Designing a minibinder against a Legionella peptide beta-hydroxylase

The target is an aKG-HExxH-type peptide beta-hydroxylase from Legionella bononiensis, possibly just one domain of it.

Target sequence: MTVFAQSFIKNIIVVDCEDLVACSSFKFMGTIVIAPKTTWCLADYVENLIHEMSHIDLFIRQLIDPIVEKNVLLDSPLRKSKRPTIGVFHAASVLSRVVQLLSALLNDQYETELTRVRLSNNYQNLKAALDTLKNAQFLTNVAKMLLEEMNEHSLLYREFLL

The site combines greasy helical surfaces, a strand and the N-terminal loop, with charged residues along its edges. The binder is a helical chain of 82 residues.

Starting design: MKELYIETKKKFKQLAKEVGFSKEDQKKFLKAFVDMFFIIFGAEPKDVIDIDPDMSDDEILKKVEENMGDEAKEVFEKYYLN

Modelled complex:
């Protein structure tokens, strides 16, 4: 396994905002914002943090290795409207890491019932994103490699979920 | 890689304090952080600590605890050393 360039988190900001769950963006590199709900348990914090960290990591990777040659719109099974290829790829990449983390947490008996529900939901969304990318055009060679890896890993997690 | 781990862990510790996690929940949260760190950065224990091929499992876990803390030792004990 090759060690890749490291991402860096500068700030994690907690806000009280009903319309926001969490965000990160290329313009605010290194900053994660979360808006916890009063109903959040520990698994909610963990899931949202890896989700945003995954976005930051992919943004940084794209500075080095582009994901698309051309960013065309794709039909998404989860949405009626088309989505840009890079957006669907980001979703797949993020969800792949979320599923991996939740699988590890499930093995550690970490809030098992909730973790299993979250894993199942995120896995279904991962599968939908990977299916959308299956015939995507204009992916770079690096993106195709990453997509292959995500597809291989997703099959492993499916069998774990039964 | 060790410096990145230590600095990122500080951010997670600060967050746990700000949110007001109990002592028990802080430990659970930091164990999850260890998994997050290695998943996101594509890292292995040998990227954070100096592990020789001749080291026993106990020696590896002791180095992990000394350099990365108890939470990392608990995570690695279950995943890497049987």
């Amino acid at each position: 396994m090759t060690v890749f360039a490291q991402s860096f988190i500068k700030n994690i900001i907690v806000v009280d905002c009903e319309d926001l769950v969490a965000c990160s963006s290329f313009k605010f590199m290194g900053t994660i914002v979360i808006a916890p709900k009063t109903t959040w348990c520990l698994a909610d914090y963990v899931e949202n943090l890896i989700h945003e960290m995954s976005h930051i990591d992919l943004f940084i990777r794209q500075l080095i290795d582009p994901i698309v040659e051309k960013n065309v719109l794709l039909d998404s099974p989860l949405r009626k409207s088309k989505r840009p290829t890079i957006g669907v790829f980001h979703a797949a990449s993020v969800l792949s890491r979320v599923v991996q983390l939740l699988s590890a947490l499930l093995n550690d008996q970490y809030e098992t019932e909730l973790t299993r529900v979250r894993l199942s939901n995120n896995y279904q969304n991962l599968k939908a994103a990977l299916d959308t990318l299956k015939n995507a055009q204009f992916l770079t060679n690096v993106a195709k490699m990453l997509l292959e890896e995500m597809n291989e890993h997703s099959l492993l997690y499916r069998e774990f979920l039964l | 890689m060790k410096e990145l781990y230590i600095e990122t862990k500080k951010k997670f510790k600060q967050l746990a304090k700000e949110v007001g996690f109990s002592k028990e929940d802080q430990k659970k949260f930091l164990k999850a952080f260890v998994d997050m760190f290695f998943i996101i950065f594509g890292a292995e224990p040998k990227d954070v600590i100096d592990i020789d091929p001749d080291m026993s499992d106990d020696e590896i876990l002791k180095k992990v605890e000394e350099n990365m803390g108890d939470e990392a030792k608990e995570v690695f004990e279950k995943y890497y050393l049987n």

All structures and binding changes here come from computation, and none has been checked by measurement. Each round mutates the parent sequence, meaning the best binder so far, and is compared with it.

Round 1. What happens with lysine in place of Asp35 and methionine in place of Ile40?

Prediction: Binding is computed to be stronger, and this becomes the parent sequence. In the binder's second helix, Asp35 sits near a like charge, target Asp108, whereas lysine forms a salt bridge with it. Met40 keeps target Met53 and Ser54 and reaches Phe8 and Arg97 as the binder repositions. Relief of repulsion is a plausible cause, but either mutation could be responsible.

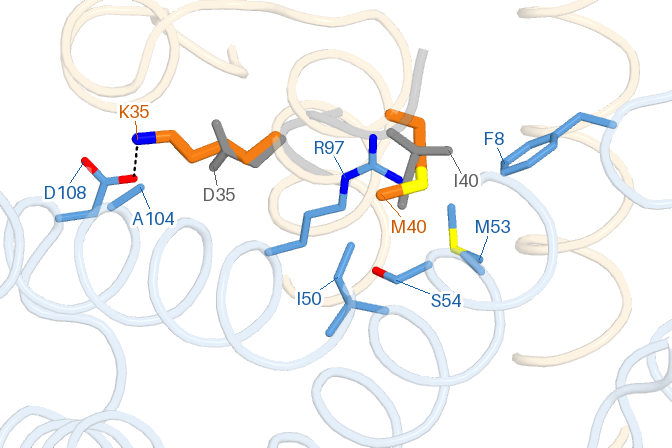
Positions 35 and 40 change to lysine and methionine (old side chains gray, new orange) among blue target residues including Phe8, Met53 and Asp108. Each close-up shows one of several predicted models, with close polar atoms joined by dashes; the description keeps to bonds found in a majority of the models.

Round 2. What about leucine in place of Glu7 and methionine in place of Ile39?

Prediction: The variant scores far below its parent. Leu7 finds target Met53, and Met39 retains Arg97 and Leu101, but the binder moves. Its first helix loses contacts with target Ser7, Lys10 and Ile12, which may outweigh the gains.

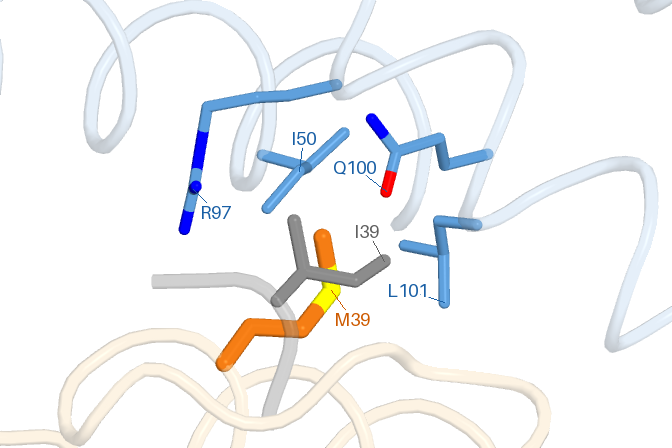
Methionine replaces Ile39 beside target Ile50, Arg97, Gln100 and Leu101.

Round 3. How does the binder fare with phenylalanine in place of both Ala43 and Ile49?

Prediction: The mutations are predicted to weaken binding. In the parent's loop, the Ala43 backbone hydrogen-bonds to target Gln100, and Ile49 rests against Ala104, Asn107 and Phe160. The binder settles differently, and neither ring finds a lasting partner.

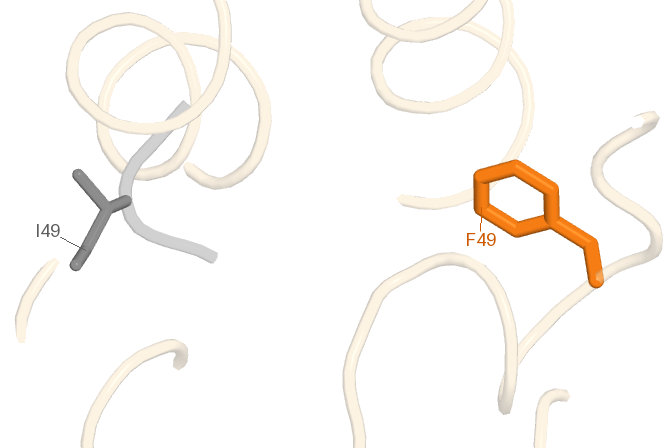
Phenylalanine replaces Ile49, with the old binder overlaid on the new pose and no target residue near enough to draw.

Round 4. What follows from leucine in place of Met40 and glutamine in place of both Glu71 and Leu81?

Prediction: Computed binding is essentially unchanged, so the parent stays. Leu40 covers much the same hydrophobic patch as methionine. Gln71 turns a salt bridge with target Arg61 into a hydrogen bond, and Gln81 lets go of target Val3 and Phe4, apparently at little net cost.

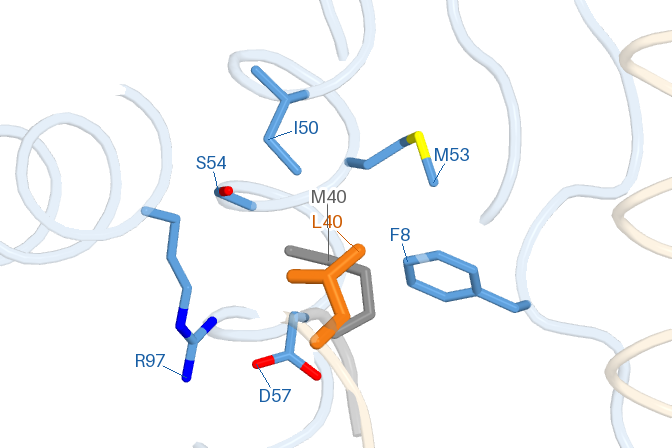
Leucine replaces Met40 among target Phe8, Ile50, Met53, Asp57 and Arg97.

Round 5. What is the effect of arginine in place of Glu7 and histidine in place of Tyr79?

Prediction: The predicted effect is strongly negative. Tyr79, in the binder's fourth helix, lies against target Gln6, Ile60 and Leu63; the smaller histidine meets Phe8 instead. Arg7 only grazes the target's strand, and the displaced binder loses first-helix contacts with target Lys10 and Ile34.

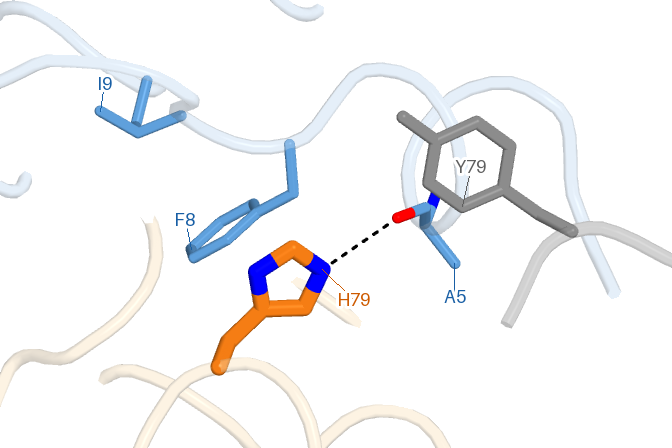
Histidine replaces Tyr79 near target Ala5, Phe8 and Ile9, with the old binder overlaid on the new pose.

Round 6. What comes of methionine in place of Phe12, serine in place of Glu18 and tyrosine in place of Ile49?

Prediction: Predicted binding is weaker. Phe12 nestles against target Ile12, Leu49 and Met53, which methionine only brushes, and Ser18 largely withdraws from target Val14. Tyr49 adds a hydrogen bond to target Ser103, but the thinner packing along the first helix may count for more.

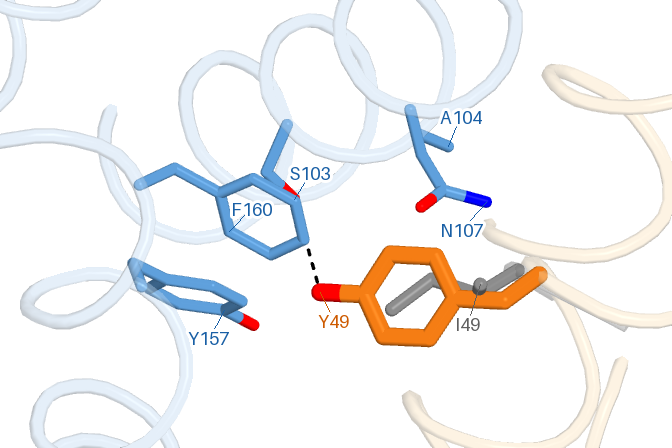
Tyrosine replaces Ile49 beside target Ser103, Ala104, Asn107 and Phe160.

Round 7. What happens with glutamine in place of Phe29, lysine in place of Glu44 and tryptophan in place of Phe76?

Prediction: The combination is computed to be highly unfavorable. Phe29 covers target Leu42, Val46 and Leu49, while polar glutamine keeps only Leu42, probably a poor match for this greasy surface. Lys44 removes a repulsion with target Glu149 but also a hydrogen bond to His153, and Trp76 loses target Phe4.

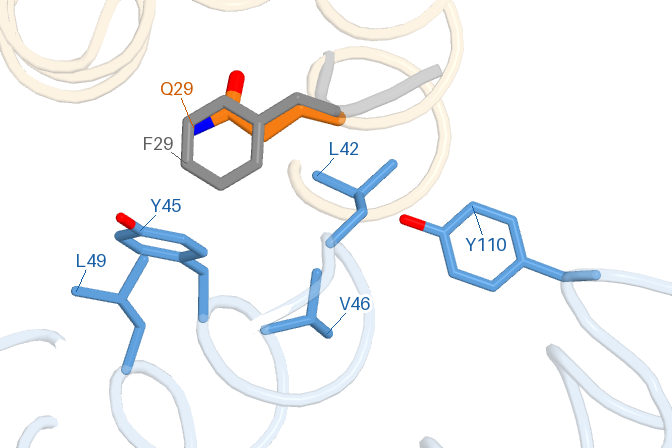
Glutamine replaces Phe29 near target Leu42, Val46 and Leu49.

Round 8. What does lysine in place of Ile49 do?

Prediction: This mutation is predicted to strengthen binding and is carried forward. Lysine gives up isoleucine's packing and only skims target Asn107 and Asp108. Meanwhile, binder Lys31 gains a salt bridge with Asp108, and binder Glu44 leaves target Glu149 and His153. The benefit may be electrostatic and partly indirect, since lysine's own contacts explain little.

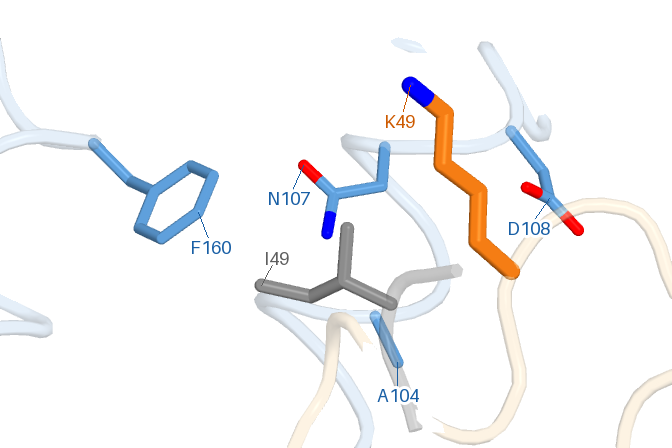
Lysine replaces Ile49 near target Ala104, Asn107, Asp108 and Phe160.

Round 9. What about glutamate in place of Lys11, lysine in place of Met36 and phenylalanine in place of Tyr80?

Prediction: The result scores far below the parent, and no reliable bound arrangement emerges. Met36 normally sits among target Val46, Leu49, Ile50, Met53 and Leu101, where burying a charge should be costly. However, Phe80 also lacks the hydroxyl that bonds to target Asp57, and Glu11 reverses a charge beside target Lys10, so the cause remains uncertain.

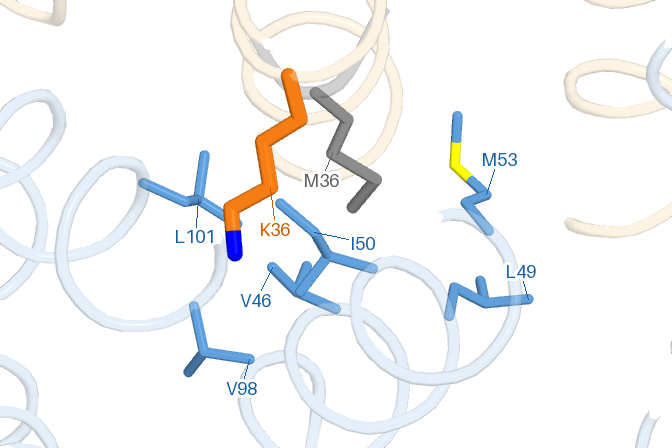
Lysine replaces Met36 among target Val46, Leu49, Ile50, Met53 and Leu101, with the variant overlaid on the earlier design's pose.

Round 10. What follows from histidine in place of Glu44 and valine in place of both Tyr80 and Leu81?

Prediction: Predicted binding is much weaker. Tyr80 pairs its backbone with target Gln6, leans on Phe8 and Ile60, and hydrogen-bonds to Asp57. Valine trades all this for contact with Phe4. Binder positions 44 and 81 have little contact to lose, making the tyrosine the likeliest explanation.

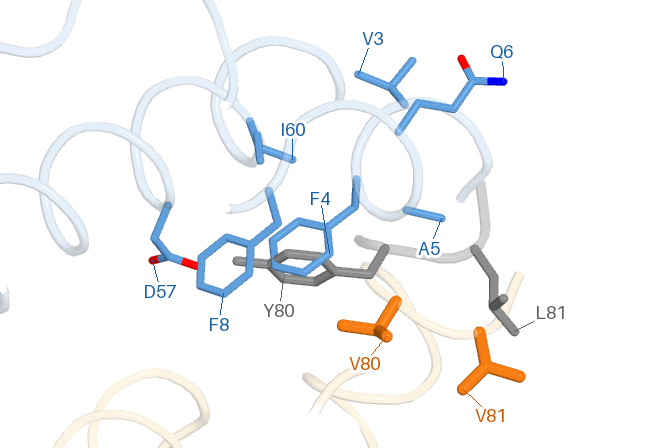
Valines replace Tyr80 and Leu81 near target Phe4, Gln6, Phe8, Asp57 and Ile60.

Round 11. How does the binder fare with isoleucine in place of Lys11 and phenylalanine in place of Lys35?

Prediction: It scores level with the parent, which is retained. Ile11 exchanges a hydrogen bond to the backbone of target Lys10 for broader packing from Ile9 to Ile12. Phe35 lies against target Gln100, Leu101 and Ala104 without the Asp108 salt bridge. Packing may be offsetting the lost polar contacts.

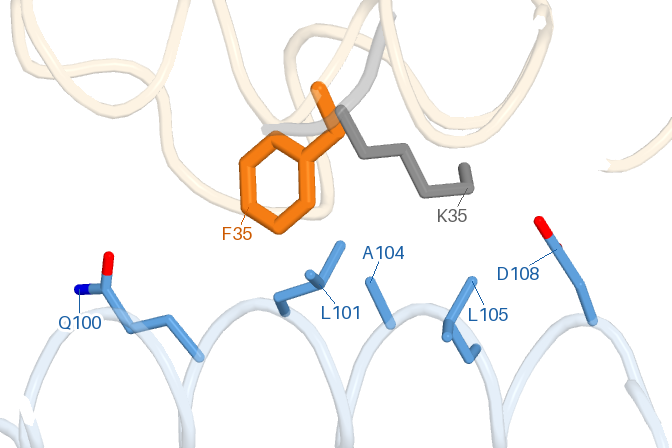
Phenylalanine replaces Lys35 near target Gln100, Leu101, Ala104 and Asp108.

Round 12. What comes of tyrosine in place of Phe12, alanine in place of Val75 and glycine in place of Tyr79?

Prediction: The changes are predicted to weaken binding greatly. In this parent, Tyr79 rests on target Arg61 and Ile64 and hydrogen-bonds to Asp65. Glycine loses all of that and may loosen the helix too. Tyr12 drops target Met53, and Ala75 loses a faint contact with Arg61.

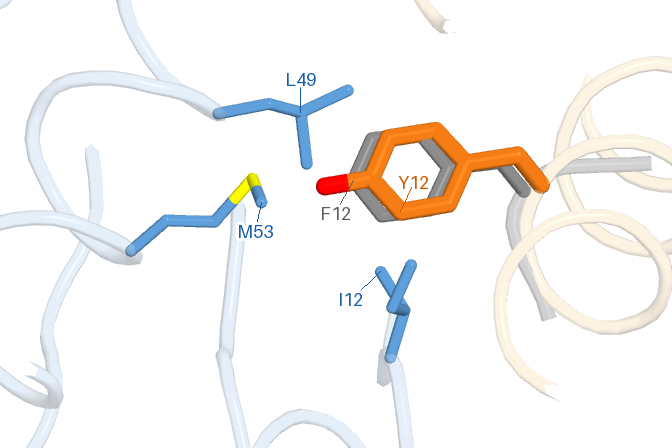
Tyrosine replaces Phe12 beside target Ile12, Leu49 and Met53.

Round 13. What happens with lysine in place of Leu4 and glutamine in place of Leu81?

Prediction: The predicted effect is neutral, and the parent stays. Position 4 swaps packing against target Phe8 for a hydrogen bond to the Gln6 backbone. Position 81 sheds only marginal contacts, so both ends of the binder seem tolerant.

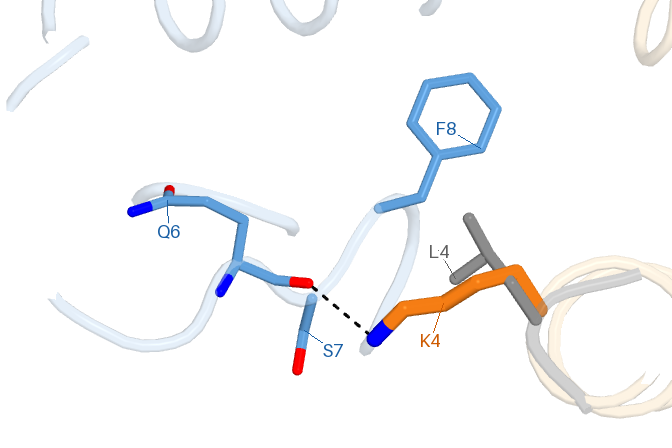
Lysine replaces Leu4 near target Gln6, Ser7 and Phe8.

Round 14. What is the effect of serine in place of Leu4, proline in place of Asp50 and valine in place of Tyr79?

Prediction: Computed binding is far weaker. Ser4 bonds to the backbone of target Gln6, but Pro50 loses a backbone hydrogen bond to target Asp108, and Val79 abandons Arg61, Ile64 and Asp65. The binder reorients, breaking salt bridges with target Asp108 and Glu111.

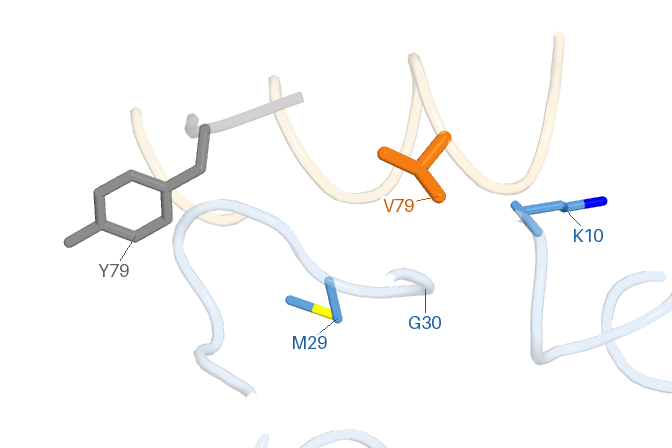
Valine replaces Tyr79 near target Lys10, Met29 and Gly30, with the old binder overlaid on the new pose.

Round 15. What about alanine in place of both Lys11 and Lys35, and isoleucine in place of Val75?

Prediction: The predicted effect is positive, and all three mutations are kept. Ala11 sits against target Asn11 and Ile12, while binder Glu7 gains contacts with target Ser7 and Lys10. Ala35 gives up the Asp108 salt bridge, and Ile75, like valine, only grazes target Arg61. A small residue at 11 may let the first helix settle better, though no mutation is tested alone.

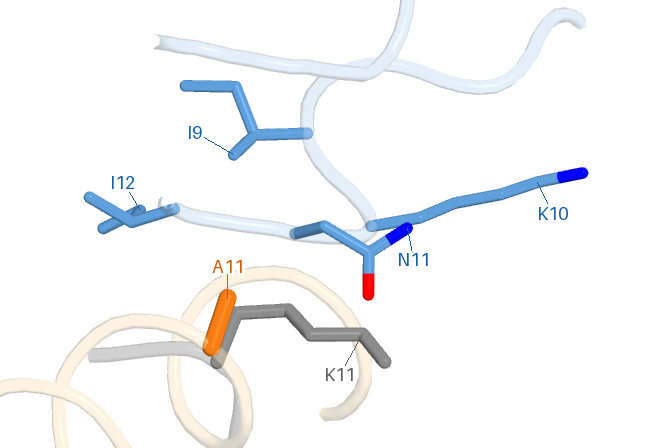
Alanine replaces Lys11 beside target Ile9, Lys10, Asn11 and Ile12.

That variant is the best overall. It carries Ala11, Ala35, Met40, Lys49 and Ile75, scores far above the starting design, and has a confidently modelled interface.

Final design: MKELYIETKKAFKQLAKEVGFSKEDQKKFLKAFVAMFFIMFGAEPKDVKDIDPDMSDDEILKKVEENMGDEAKEIFEKYYLN

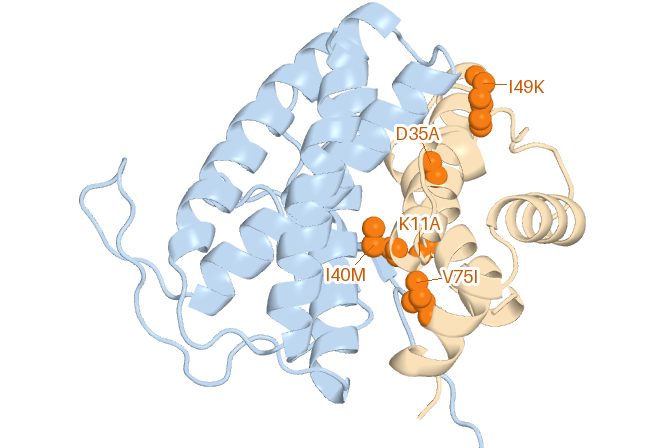
The final complex shows the target in pale blue, the binder in pale orange and side chains changed from the start as orange spheres.

What does this target want? The predictions favor a hydrophobic core of binder Phe12, Leu15, Phe29, Met36, Ile39 and methionine or leucine at 40, covering target Ile12, the helix from Leu42 to Met53, and Leu101. They also favor binder Tyr79 and Tyr80, which combine ring packing with hydrogen bonds to target Asp65 and Asp57.

At the acidic rim, the predictions favor positive charge: in the final model, binder Lys31 and Lys49 pair with target Asp108, and Lys28 with Glu111. Position 35 accepts lysine, phenylalanine or alanine, suggesting that avoiding an acid matters more than making a salt bridge. Alanine appears to suit position 11, and positions 4 and 81 tolerate polar residues.

The predictions argue against polar or charged residues in the core, replacing Phe12 or either tyrosine, bulky rings in the loop at 43 and 49, and proline at 50. These cautions are inferences, because each comes from mutations made together.